The starting design is an antibody Fv whose heavy and light chains sit against neighbouring helices of a DUF1330 domain-containing protein from Bacteroidota.

Target: MIVYYINSYDIEDEAEFEKYPPKVRPLLEKYGAEVLASDTNALPVEGTARKMNAIIKFPSLEAALQCYNDPEYAAIKEIRHRSVKNCTMVLVKAFEKEL

Starting design: VH: EVQLVQSGAEVKKPGASVKVSCKASGYTSTPYFIYWVRQAPGQGLEWIGEISVSTGKANFNEKFKSRATLTVDTSTSTAYLELSSLRSEDTAVYYCARRLGYDYWGQGTLVTVSS VL: DIQMTQSPSSLSASVGDRVTITCKASQNIELLLAWFQQKPGKAPKGLIYSASELESGVPSRFSGSGSGTDFTLTISSLQPEDFATYYCQQRFRGRYTFGQGTKVEIK

Predicted complex (target, then binder):
């Protein structure tokens, strides 16, 4: 079953954060992920919005969890932790397609 | 469809090294990793290690870490396991496997270590 | 390392029987558990991933359940082609260790 990471956060240290996308990309590729959206200037519609919003498609919940728990992600994750605030990451199930 | 084709059987002396190849073929060059498993005669499956195709980094079962090397040649879509300082207990069928939505397995490579 | 313990080590069953195999992890592996079938002289074949998701082409008589540390493979009505050895495999933190196997034999 296809799943999506819905990630949102505020970038506090842009220079440090710039190290993150190129380091995480090979890991996303390892697990068959596809970045569907990555927007640093998302349009707020309602409520308290974060400026950075990303949607990352994974082929399965297994792949998504394996990616997050991969030991190589531990150091990469720390770059995000020290450069952003108010981070939420959730996994959302795709609707099953109807025939 | 992705297929994994492994090199042929090997007979080695104790103390030698062996290098087993695993060639991926198919219509897609999707990112993936390859892991290696062995099975001694009459025994269960034993994980050796994995290598990320995208980074070239390997991770090993501690039992094999000092003797095993994993590499990938992306120009030929071929992964390699090299195991050195062979002993008789290294006699096994060696499998490569790929996980991306499905587990694809090679046909296995018998390595026999005998004096 | 994460140790995987299967029960039973072997079992005898008849065609049509319901077969249950369990796998226990030494620590929480979430749902990152797979089941494989292996016949003599063949490479293992994937049956189940993510603890309960059937691989493509696997008959619906196979089912998996569990999360965390305790997992179960069930064959609801054993068929002649199901006599094989079954392995669980954990896939947590880039490690891919196996249980010792469960041999399913004809009674």
């Amino acid at each position: 079953m296809i799943v999506y990471y819905i990630n949102s956060y505020d970038i506090e240290d842009e220079a440090e954060f710039e190290k993150y996308p190129p380091k995480v990309r090979p890991l996303l590729e390892k697990y068959g992920a596809e970045v569907l959206a990555s927007d640093t200037n998302a349009l707020p519609v309602e409520g308290t919005a974060r400026k950075m919003n990303a949607i990352i498609k994974f082929p399965s919940l297994e792949a998504a969890l394996q990616c997050y728990n991969d030991p190589e992600y531990a150091a990469i994750k720390e770059i995000r932790h020290r450069s952003v605030k108010n981070c939420t990451m959730v996994l959302v199930k795709a609707f099953e397609k109807e025939l | 469809e992705v297929q994994l084709v492994q090199s042929g059987a090997e007979v080695k002396k104790p103390g030698a090294s062996v290098k087993v190849s695993c060639k991926a073929s198919g219509y897609t060059s999707t990112p993936y990793f390859i892991y290696w498993v062995r099975q001694a005669p009459g025994q269960g499956l034993e994980w050796i290690g994995e290598i990320s195709v995208s980074t070239g980094k390997a991770n090993f079962n501690e039992k094999f870490k000092s003797r095993a090397t994993l590499t990938v040649d992306t120009s030929t879509s071929t992964a390699y396991l090299e195991l050195s300082s062979l002993r008789s207990e290294d006699t096994a069928v060696y499998y490569c496997a790929r996980r991306l939505g499905y587990d694809y397995w090679g046909q296995g490579t018998l390595v026999t270590v005998s004096s | 390392d994460i140790q995987m313990t299967q029960s039973p080590s072997s079992l005898s069953a008849s065609v049509g029987d319901r077969v249950t195999i369990t796998c226990k992890a030494s620590q929480n592996i979430e749902l990152l558990l797979a089941w494989f079938q292996q016949k003599p002289g063949k490479a293992p074949k994937g049956l189940i991933y993510s603890a309960s998701e059937l691989e493509s082409g696997v008959p619906s008589r196979f089912s998996g359940s569990g999360s965390g540390t305790d997992f179960t493979l069930t064959i609801s009505s054993l068929q002649p082609e199901d006599f094989a050895t079954y392995y669980c495999q954990q896939r947590f933190r880039g490690r891919y260790t196996f249980g010792q196997g469960t041999k399913v034999e004809i009674k």

Binder residues are prefixed H: or L: and numbered sequentially along each chain; target residues have no prefix. H:F33 rests on K30 and Y31, and H:E50 forms a salt bridge with K30. L:L32 lies across E62, L65 and Q66, while H:R99 and L:R91 both pair with E62. All structures and binding outcomes here are computed, and none has been tested experimentally.

In round 1, the L:R91Y variant shows reduced predicted binding. The CDR-L3 arginine makes a salt bridge with E62 and a backbone hydrogen bond to Q66. With tyrosine, no reliable pose emerges, suggesting that the positive charge matters.

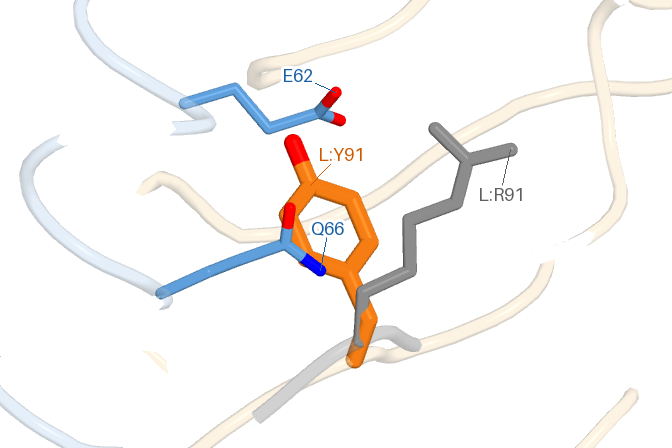
L:R91Y overlaid on the earlier pose near E62 and Q66, with the old side chain gray, the new one orange and target residues blue. Throughout, dashed lines are the polar contacts of just the one model drawn; the text goes by what most predictions agree on, which may be fewer bonds.

After L:Y96I in round 2, the binder is expected to lose affinity relative to the running best. Tyrosine hydrogen-bonds to Q66, whereas isoleucine leaves the pose uncertain. Both hydroxyl and ring are removed, so either could be responsible.

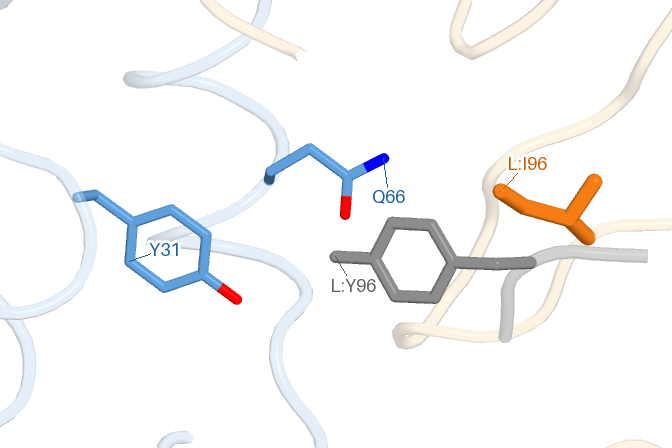
L:Y96I with Y31 and Q66.

Introduced in round 3, H:T55D improves predicted binding and is carried forward. The CDR-H2 threonine only grazes P26 and E72. Aspartate forms a salt bridge with K30, which plausibly outweighs its proximity to the acidic E72. The pose shifts: H:E50 gives up K30 but escapes a like-charge approach to D70, H:R99 hydrogen-bonds to Q66, and H:L100 meets Y31.

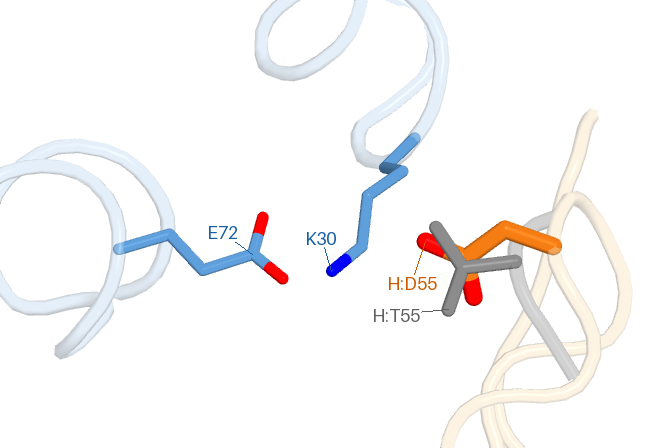
H:T55D with K30 and E72, the old binder overlaid on the new pose.

In the L:G94Y variant of round 4, the modelled hold on the target is about the same, and the running best stands. Glycine scarcely reaches P71, while tyrosine lies against it and hydrogen-bonds to D70. The loss of hydrogen bonds between L:S50 and E62 may offset these gains.

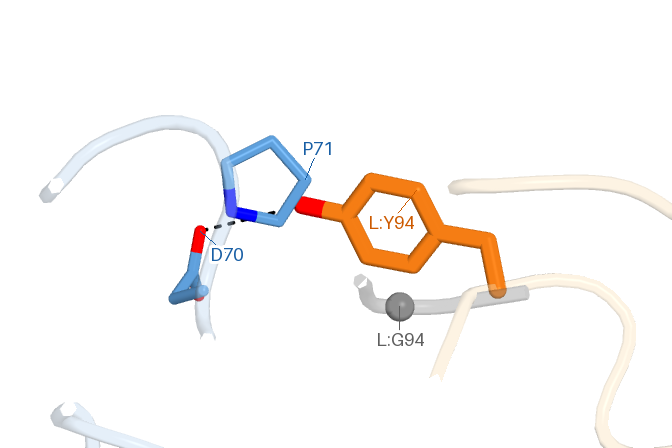
L:G94Y with D70 and P71.

Predicted affinity following L:R93P in round 5 increases, and the replacement is kept. This CDR-L3 arginine contacts N69 and P71, with a backbone hydrogen bond to N69, but lies near the like-charged K77. Proline instead nestles against Q66, N69 and D70, and H:R99 regains its salt bridge with E62. Relieved repulsion and a stiffer loop may both help.

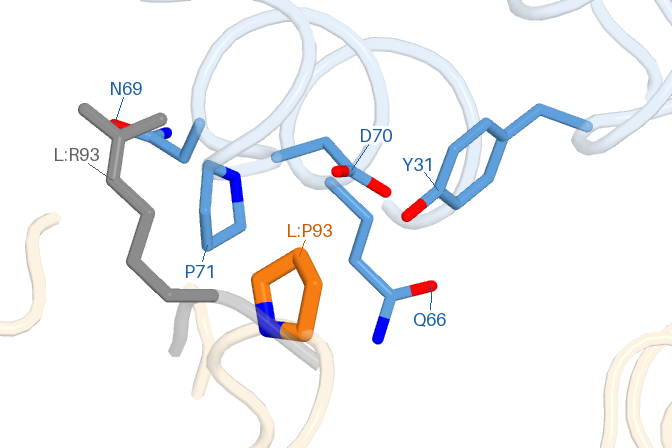
L:R93P with Y31, Q66, N69, D70 and P71, the old binder overlaid on the new pose.

Round 6, L:L32T, greatly weakens predicted affinity. The CDR-L1 leucine spans E62, L65 and Q66 on the helix face, and threonine yields no dependable pose. A shorter, more polar side chain probably cannot cover this patch.

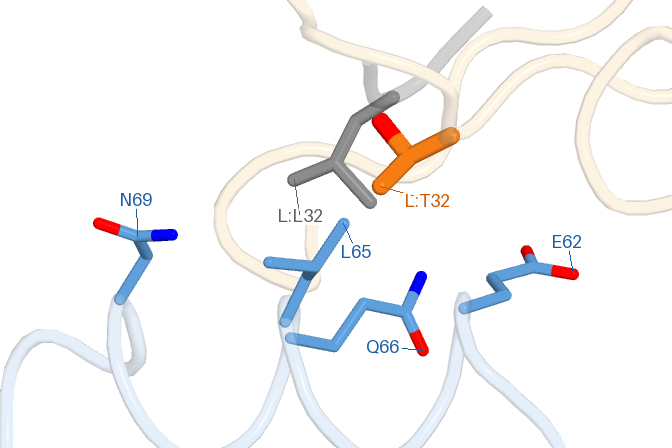
L:L32T with E62, L65, Q66 and N69.

In round 7, the variant with H:P31W and H:S54D shows much reduced predicted binding. Neither residue at H:31 makes a stable contact, and both at H:54 merely brush E29 and K30. Elsewhere, L:E53 leaves L61. These contacts do not explain so large a loss, and neither replacement can be singled out.

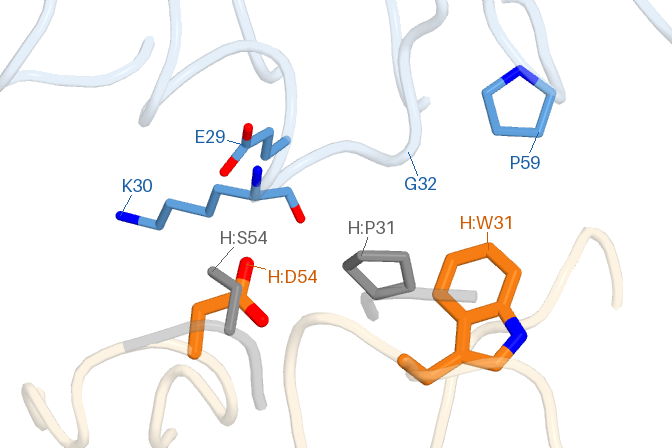
H:S54D and H:P31W with E29, K30, G32 and P59.

After H:G101R and L:L32Y in round 8, a large loss in affinity is predicted. The CDR-H3 glycine lies at the edge of S60, the leucine covers the helix face, and the variant has no convincing pose. Either bulkier side chain could crowd the interface.

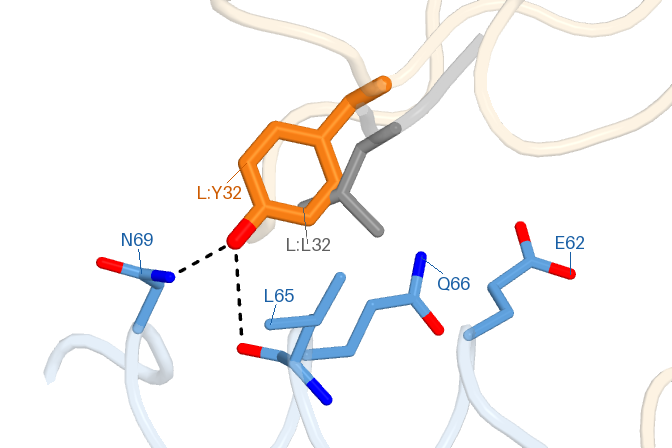
L:L32Y with E62, L65, Q66 and N69.

Introduced in round 9, L:S50R severely impairs predicted binding. The CDR-L2 serine sits against L61 and hydrogen-bonds to the E62 backbone. Arginine leaves the complex poorly defined despite the nearby acid, suggesting too little room for a long side chain.

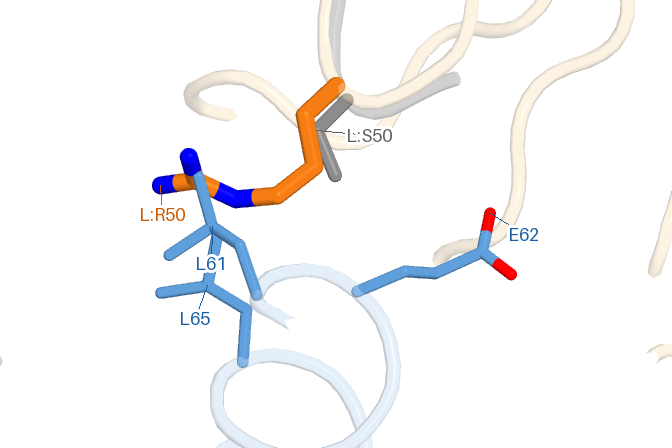
L:S50R overlaid on the earlier pose near L61, E62 and L65.

In the H:R99A variant of round 10, the computed hold on the target is far weaker. The CDR-H3 arginine pairs with E62 and hydrogen-bonds to Q66; alanine keeps no lasting contact, and L:E53 comes off L61. The position appears to need a long hydrogen-bond donor.

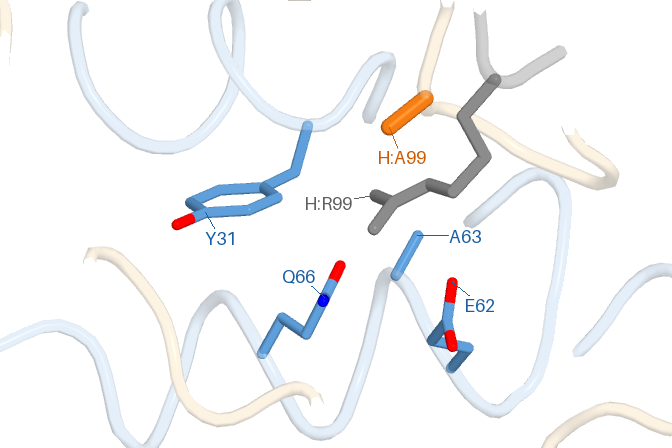
H:R99A with Y31, E62, A63 and Q66.

Predicted affinity following L:P93Y in round 11 decreases. Tyrosine touches D70 and P71 but surrenders proline's contacts with Q66 and N69. L:L31, L:S50 and L:E53 also lose contacts along L61 to L65, as though the larger ring eases the light chain off the helix.

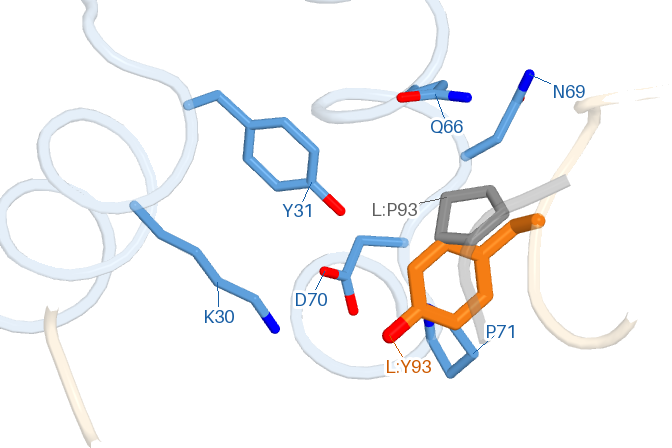
L:P93Y with K30, Y31, Q66, N69, D70 and P71.

Round 12, combining H:G101A, L:L32F and L:E53D, sharply weakens predicted affinity. The original residues respectively skim S60, cover the helix face and rest on L61, and the variant has no reliable pose. The cause is not isolated, although this design, like that of round 8, puts an aromatic ring at L:32.

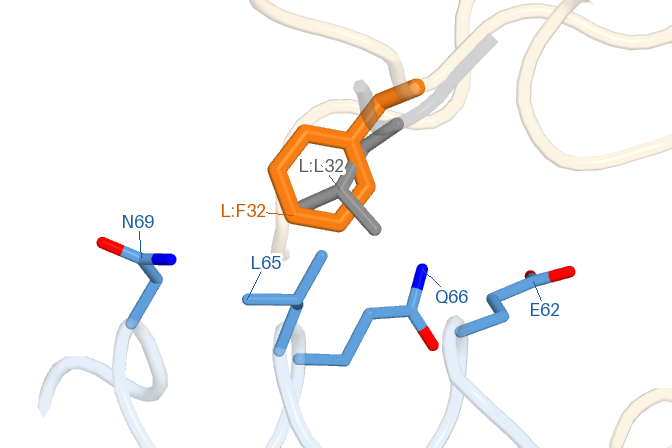
L:L32F with E62, L65, Q66 and N69.

In round 13, the variant with H:S54T and L:G94Y shows improved predicted binding and becomes the running best. Threonine's added methyl group turns a glancing approach to E29 and K30 into packing. Tyrosine, replacing a glycine without stable contacts, hydrogen-bonds to D70 and lies against D70 and P71. H:L100 gains contacts with Y31 and A63, while the H:R99–E62 salt bridge and L:Y96–Q66 hydrogen bond lapse. L:G94Y alone makes little difference in round 4, but the background differs, so the credit cannot be divided.

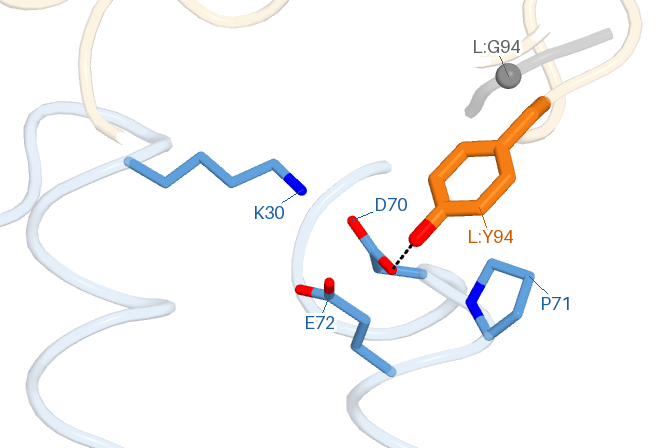
L:G94Y with K30, D70, P71 and E72.

After L:P93S in round 14, the binder is expected to lose much affinity. Serine retains none of proline's packing on Q66, N69 and D70, and contacts with E29, L61 and L65 disappear too. Since arginine and tyrosine also fare worse than proline, its compact, rigid ring probably both fills this spot and shapes the loop.

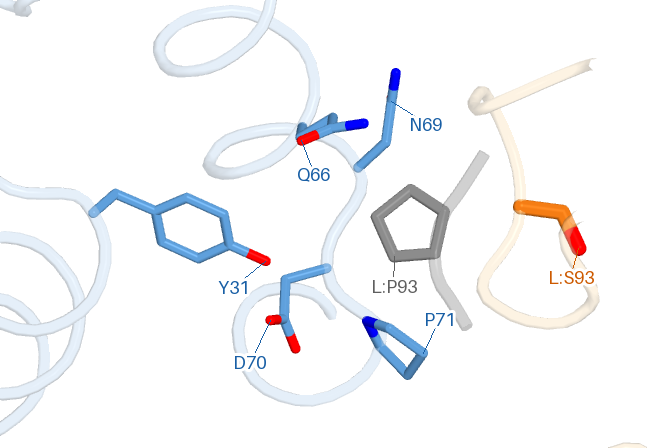
L:P93S with Y31, Q66, N69, D70 and P71.

Introduced together in round 15, H:P31A, H:G101P and L:Y96F improve predicted binding, and all are carried forward. At H:31, alanine trades packing on G32 for a light touch on E29, K30 and G32. At H:101, proline rests on P59, where glycine only skirts S60 and E62. Neighbouring H:Y102 now contacts S60 and hydrogen-bonds to the M1 backbone. Phenylalanine at L:96 grazes Q66, as tyrosine does by this stage, so the hydroxyl seems dispensable. The new contacts cluster in CDR-H3, but no replacement is tested alone.

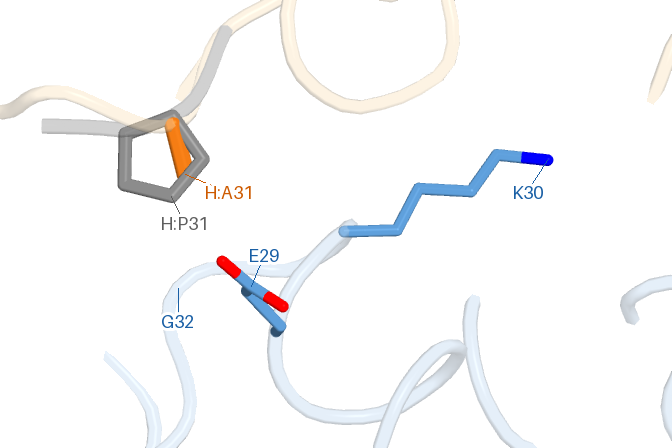
H:P31A with E29, K30 and G32.

In the L:Y94M variant of round 16, the modelled hold is essentially unchanged, and tyrosine stays. Methionine keeps the contact with P71 but loses the hydrogen bond and packing with D70, while L:E53 gains a contact with M1. The bond to D70 therefore seems to add little.

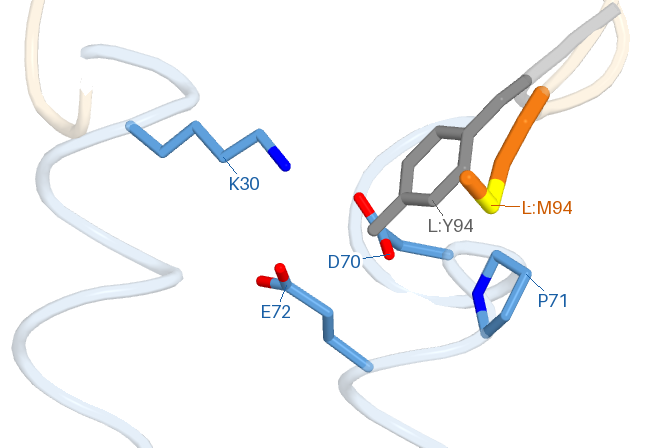
L:Y94M with K30, D70, P71 and E72.

Predicted affinity following H:A31E, L:L32T and L:S50W in round 17 falls steeply. Alanine lies lightly near E29, K30 and G32, leucine and serine sit on the stretch from L61 to Q66, and the variant finds no dependable pose. L:L32T is damaging alone in round 6 and may suffice here. Tryptophan at L:50 may add crowding, but its effect and that of the glutamate are unresolved.

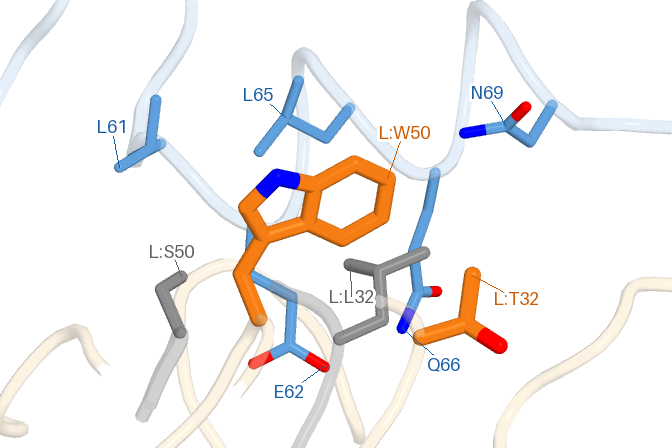
L:S50W and L:L32T with L61, E62, L65, Q66 and N69.

The best design overall comes from round 15 and carries H:P31A, H:S54T, H:T55D, H:G101P, L:R93P, L:G94Y and L:Y96F. It is predicted to bind far better than the start, with a confidently modelled interface.

Final design: VH: EVQLVQSGAEVKKPGASVKVSCKASGYTSTAYFIYWVRQAPGQGLEWIGEISVTDGKANFNEKFKSRATLTVDTSTSTAYLELSSLRSEDTAVYYCARRLPYDYWGQGTLVTVSS VL: DIQMTQSPSSLSASVGDRVTITCKASQNIELLLAWFQQKPGKAPKGLIYSASELESGVPSRFSGSGSGTDFTLTISSLQPEDFATYYCQQRFPYRFTFGQGTKVEIK

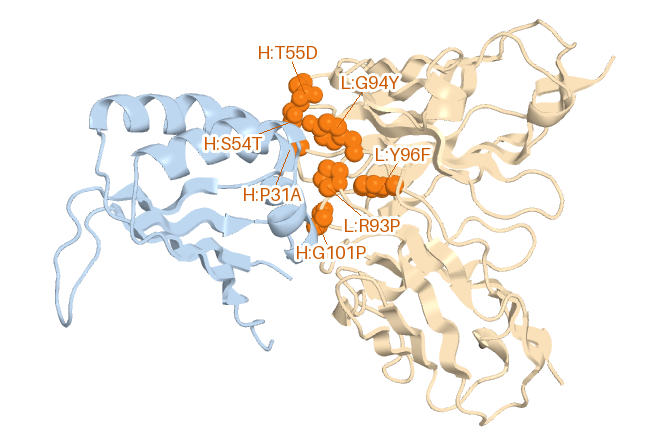
The final complex, with the target pale blue, the binder pale orange and side chains that differ from the start as orange spheres.

The predictions favor a close fit along the target helix from L61 to N69. This means leucine at L:32, a small hydrogen-bonding serine at L:50, and arginines at L:91 and H:99, which in the final model pair with E62 and hydrogen-bond to Q66, respectively. Proline suits L:93 beside Q66, N69 and D70, whereas L:94 accepts tyrosine or methionine against P71, and L:96 appears to prefer an aromatic ring.

On the heavy chain, the favored design surrounds K30 with H:F33, H:S52 and H:T54, and sets H:L100, H:P101 and H:Y102 against Y31, P59 and S60. Aspartate is favored at H:55, although its salt bridge with K30 is absent from the final model, where neighbouring H:K57 pairs with E72. The predictions argue against removing either arginine, replacing the L:93 proline, shortening L:32 or enlarging L:50. Aromatic residues at L:32 also look unfavorable, though they are tested only in combination.